Researcher: The target is a bacterial PAS fold-4 domain-containing protein.

Target sequence: MIDEKVIEAFHIMWDSFPAPVRLIHKNKTVLAVNETAQSMGMKTEVPCFAIGTPEAHKGCMANEAITSNKAQVQHVGSEKIKYWLPVKDYPDVYVHYTITIDSAK

Starting nanobody sequence: EVQLVESGGGVVQPGRSLRLSCAASGFTIRYRDLSWVRQAPGKGLEWIGDIARGGGTNYNPSLKSLVTISRDDSTNTLYLQMNSLRAEDTAIYYCAKKYFRGGRWETLWGKGTLVTVSS

The two are predicted to dock like this:
Amino acid sequence: MIDEKVIEAFHIMWDSFPAPVRLIHKNKTVLAVNETAQSMGMKTEVPCFAIGTPEAHKGCMANEAITSNKAQVQHVGSEKIKYWLPVKDYPDVYVHYTITIDSAK
Amino acid sequence: EVQLVESGGGVVQPGRSLRLSCAASGFTIRYRDLSWVRQAPGKGLEWIGDIARGGGTNYNPSLKSLVTISRDDSTNTLYLQMNSLRAEDTAIYYCAKKYFRGGRWETLWGKGTLVTVSS
């Protein structure tokens, strides 16, 4: 059973973050979405790969984040950085988000 | 411990109104969707409605004019207002939430509160 405290902490820390953020179980089920993600129509109870394209699932570093217990960072083209963050003391979950960089300005 | 405890049930006369409460403990309802469901004697479960975080509601169309779901995140309590009660509204009323166990989402049920509509 996932500790309700990790879901609460996720919302406390991430709901105001201006990009969509997801809390995801290692089996790829989305456990929570931040307020920004919710406003964009993202939902829980679906696999994380059901939200994106097949290309978004390729190059996924979730397993590396979980097994290493270290943040994984991936540059996608010149405009996007993807993050997979382990959660301290909760080895079955990770936080995932993408930052879009405005490289021209 | 994560728990849902309903209250406010009892014997009421037809045509009266009744407000049920669901007290949550072990988690905050603020970030969660919650539901009301009922089970009449000898029948299956009937979904009454849901309330999302942020307060949006969705109701069973057959009950929409008779019920209102609300939440008070500050007291960690979910409510069901029922109006114009009929004998067919006799049932055990449950609140429910989802929780993640064994790699999938499951339903946590409250213990239920009995409503008997009888003259």

Modeller: All structures and binding outcomes here are computed predictions, not measurements.

Researcher: With residues numbered sequentially along each chain, the first variant is F100M, in the binder's CDR3. How does it fare?

Modeller: Predicted binding is weaker. F100 sits against the target's I2, H25, T29 and L31, and its backbone hydrogen-bonds to that of I2. The methionine variant cannot be placed reliably on the target, so its contacts are unknown, but a flexible chain may fill that site less well than a broad ring.

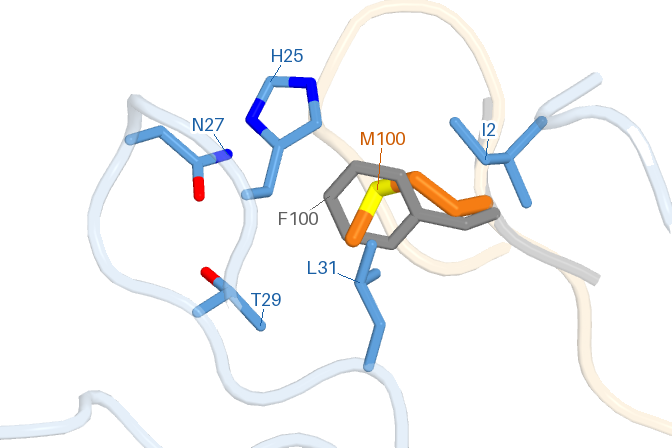
F100M beside target residues I2, H25, T29 and L31, with the old side chain in gray, the new one in orange and the target's residues in blue. Dashes in these pictures mark polar contacts in a single prediction; the text counts only contacts that most of the models share.

Researcher: What about Y31S/R53H, in CDR1 and CDR2?

Modeller: Predicted affinity decreases. In the parent sequence, Y31 rests on the target's E8 and H11, while R53 hydrogen-bonds to H11, Q38 and the backbone of V33. The shorter replacements may not reach these partners, but there is no dependable model of this complex, and the two effects cannot be separated.

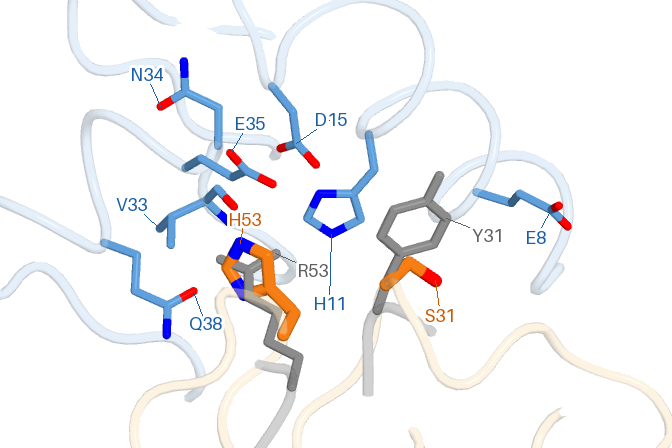
Y31S/R53H with target residues E8, H11, V33 and Q38.

Researcher: What does Y99V do in CDR3?

Modeller: It makes predicted binding stronger, and this variant becomes the parent sequence. Tyrosine and valine both lie against the target's M1, so the contacts do not explain the gain. A compact hydrophobic side chain appears to be enough there.

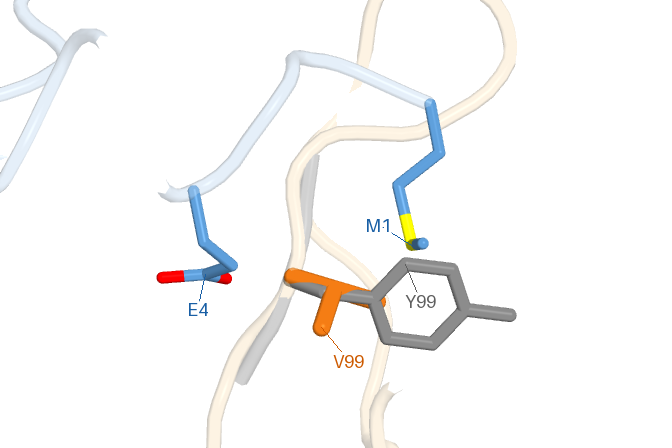
Y99V near target residues M1 and E4.

Researcher: And F100T, next door?

Modeller: Binding is predicted to be weaker. Of the phenylalanine's target partners, threonine keeps only L31, and the backbone bond to I2 is gone. Elsewhere, the binder's R101 leaves M1, while its R32, G103 and W105 pick up contacts with I7, T29 and T44, respectively. These apparently cannot make up for putting a small polar residue in a largely hydrophobic site.

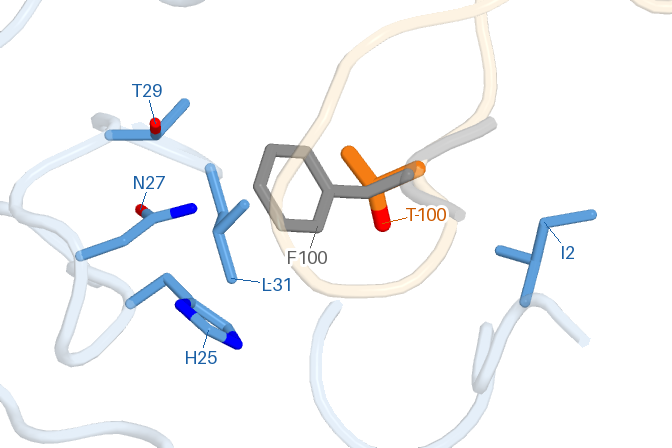
F100T among target residues I2, H25, T29 and L31.

Researcher: How does the CDR3 pair F100L/R101I compare?

Modeller: Predicted affinity decreases sharply. The pair replaces both the ring at 100 and the arginine that leans on the target's M1, and no trustworthy bound arrangement emerges. Hydrophobic character alone may be insufficient at 100, though R101I could share the responsibility.

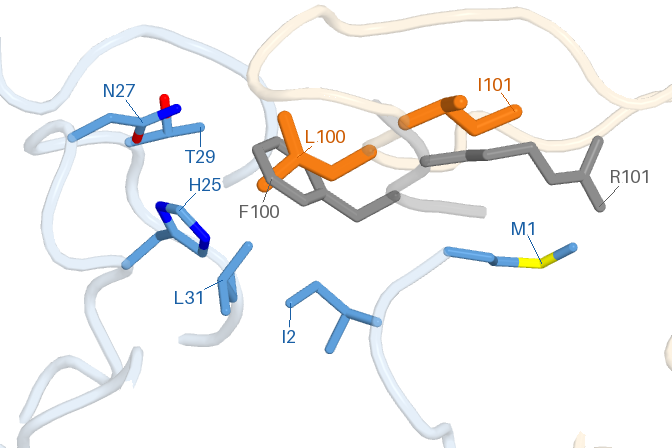
F100L/R101I with target residues M1, I2, H25, T29 and L31.

Researcher: What happens with Y31F/R32F in CDR1?

Modeller: Predicted affinity increases, and both changes are carried forward. F31 keeps the target's E8 and H11 and adds I12. Position 32 trades a salt bridge to E4 for packing against E4, I7 and E8. Although this target helix is acidic, its isoleucines and the carbon stems of its glutamates offer nonpolar surface that plausibly suits the rings. Meanwhile, the binder's T28 stops resting on E8, and R53 stops resting on Q38 and lies against H11 instead of hydrogen-bonding to it.

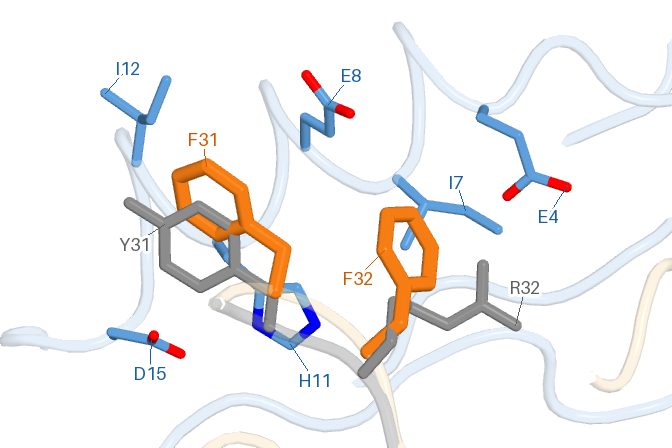
Y31F/R32F alongside target residues E4, I7, E8, H11 and I12.

Researcher: From that parent sequence, what does F31R give?

Modeller: Weaker predicted binding. Arginine still touches the target's E8 and I12 but loses H11, and it forms no salt bridge with E8. The binder's V2 gains a contact with E4, which seemingly does not offset losing a ring against the histidine.

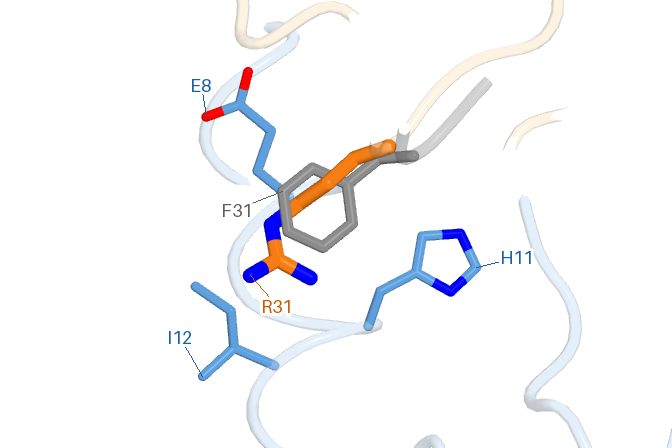
F31R beside target residues E8, H11 and I12.

Researcher: And F32R, which restores the starting residue there?

Modeller: Affinity is predicted to decrease. The salt bridge to the target's E4 returns, as do T28's packing against E8 and R53's hydrogen bond to H11, but the ring's coverage of E4, I7 and E8 disappears. This variant isolates position 32 and suggests that covering the helix is worth more than pairing the charges.

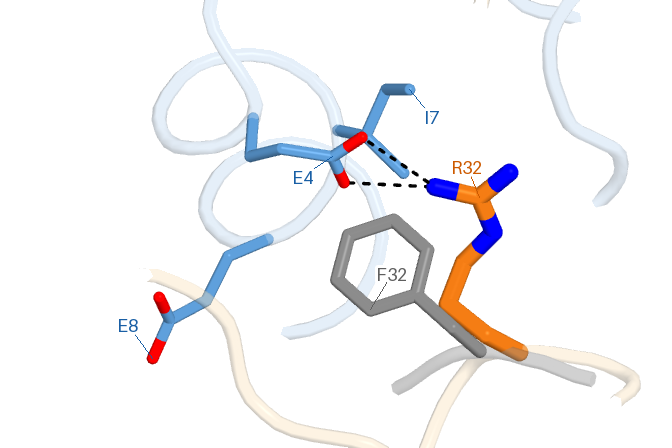
F32R beside target residues E4, I7 and E8.

Researcher: What is the result for F31Y/F32H?

Modeller: Predicted binding is weaker. Y31 holds the same target partners as F31, whereas the smaller, more polar H32 reaches only I7 and gives up E4 and E8. That points toward position 32, although a cost from the tyrosine cannot be excluded.

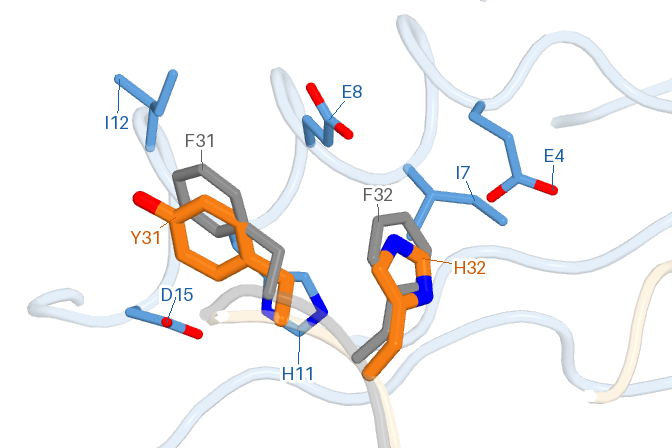
F31Y/F32H with target residues E4, I7, E8, H11 and I12.

Researcher: How about F32M on its own?

Modeller: Predicted affinity decreases. Methionine also retains only the target's I7, though the binder's T28 settles against E8 again. Since methionine is nonpolar, the advantage of phenylalanine probably involves its size and flat shape as well as its hydrophobicity.

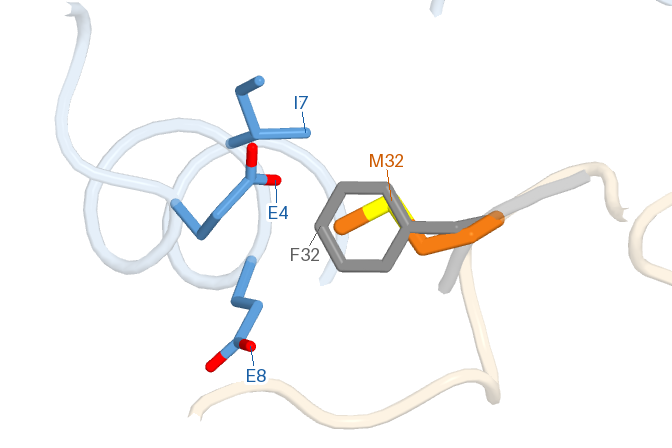
F32M near target residues E4, I7 and E8.

Researcher: In CDR2, what does G54L do?

Modeller: Predicted binding is stronger, so L54 joins the parent sequence. Glycine has no consistent contact with the target, while leucine reaches E35 on a helix. The likely benefit is extra buried surface where there was no side chain before.

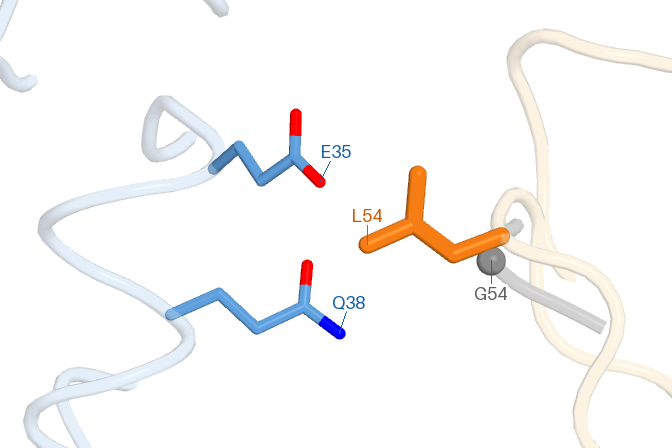
G54L beside target residues E35 and Q38.

Researcher: Back in CDR1, how does F31Q fare?

Modeller: Predicted binding is much weaker. Glutamine stays against the target's E8 and H11 but loses I12. The binder's R53 also loses its hydrogen bond to Q38, which L54 now touches. Together with F31R, this suggests that position 31 benefits from a ring spanning both H11 and I12, since each flexible polar replacement misses one of them.

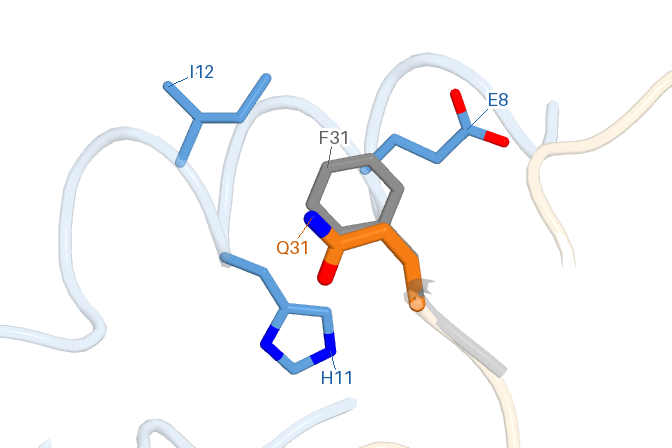
F31Q with target residues E8, H11 and I12.

Researcher: What follows from R53S in CDR2?

Modeller: A decrease in predicted affinity. In the current parent sequence, R53 lies against the target's H11, hydrogen-bonds to H11, Q38 and the V33 backbone, and forms a salt bridge with D15. Serine keeps only the Q38 bond, presumably lacking the reach and charge for the rest. The binder's L54 gains contact with Q38, while its K98 loses a salt bridge to E45.

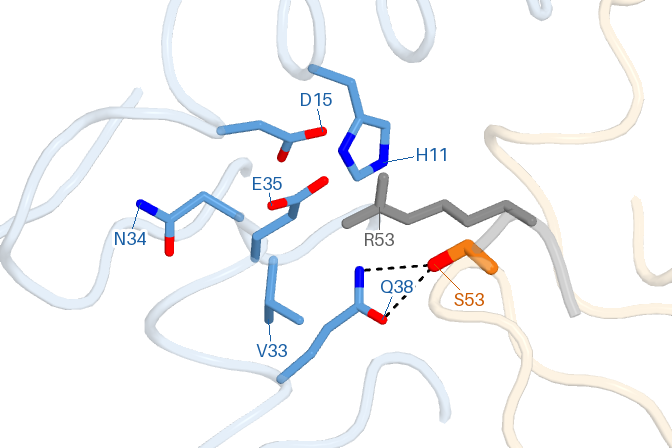
R53S among target residues H11, D15, V33 and Q38.

Researcher: And F27H, in CDR1?

Modeller: It weakens predicted binding. F27 rests against the target's E4, which histidine only grazes. The larger, less polar ring probably covers that glutamate's carbon chain better.

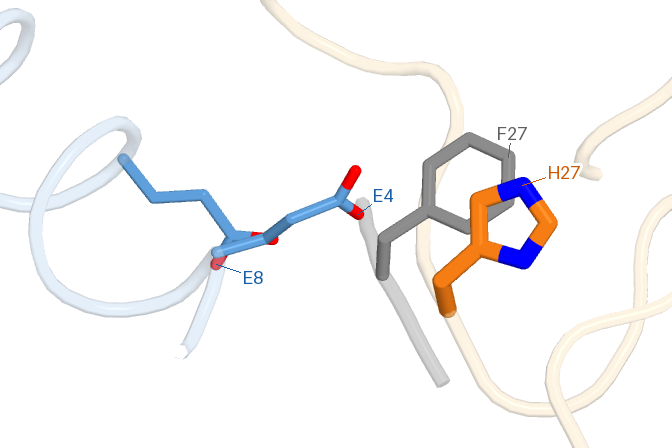
F27H near target residues E4 and E8.

Researcher: What about its neighbour, with T28S?

Modeller: Predicted affinity is essentially unchanged, and the parent sequence keeps T28. Threonine hydrogen-bonds to the target's E8 through both backbone and side chain. Serine retains just the backbone bond, so the side-chain bond seems to contribute little.

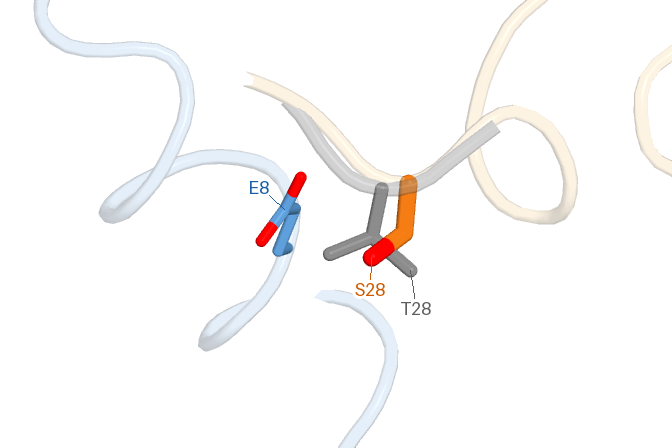
T28S beside target residue E8.

Researcher: How does R101F in CDR3 compare?

Modeller: Predicted binding stays about the same, and R101 is retained. Both side chains lie against the target's M1, which suggests that this contact depends on carbon surface and does not need a positive charge.

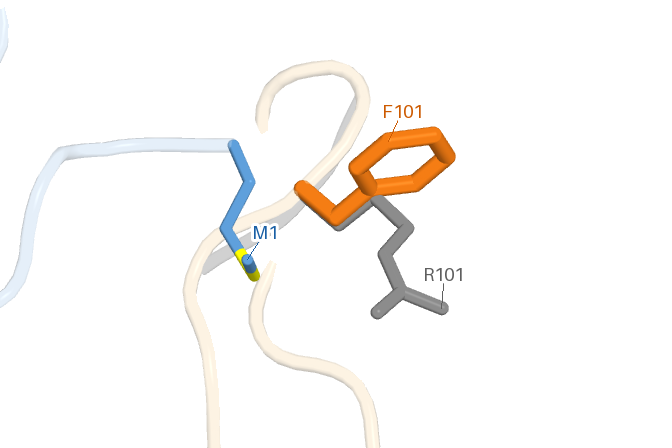
R101F beside target residue M1.

Researcher: Which design comes out best overall?

Modeller: The one carrying Y31F/R32F/G54L/Y99V. Its predicted binding is much stronger than that of the starting nanobody, with moderate confidence in the modelled interface.

Final sequence: EVQLVESGGGVVQPGRSLRLSCAASGFTIRFFDLSWVRQAPGKGLEWIGDIARLGGTNYNPSLKSLVTISRDDSTNTLYLQMNSLRAEDTAIYYCAKKVFRGGRWETLWGKGTLVTVSS

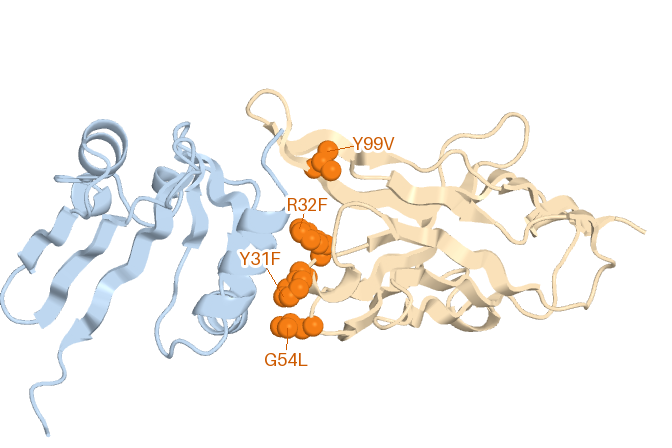
The whole final complex, with the target in pale blue, the binder in pale orange and the side chains that differ from the start as orange spheres.

Researcher: What does this target want from a binder?

Modeller: The predictions favor aromatic rings at two sites. In CDR1, F27, F31 and F32 cover the target helix from E4 to I12, and phenylalanine at 32 outperforms a salt-bridging arginine despite the acidic surroundings. In CDR3, F100 sits among the target's I2, H25, T29 and L31 and pairs its backbone with I2.

In CDR2, they favor a long, positively charged hydrogen-bond donor at 53, where arginine links the target's H11, D15, V33 and Q38, and leucine over glycine at 54, against E35. Valine is preferred to tyrosine at 99, while 28 tolerates serine and 101 tolerates phenylalanine. The binder's K97 and K98 form salt bridges with E4 and E45, G103 bonds to N27, and W105 rests on L31 and E45, but no variant tests their importance.

For predicted affinity, the things to avoid are smaller or more flexible replacements for the rings at 32 and 100, flexible polar side chains at 31, histidine at 27 and a short side chain at 53.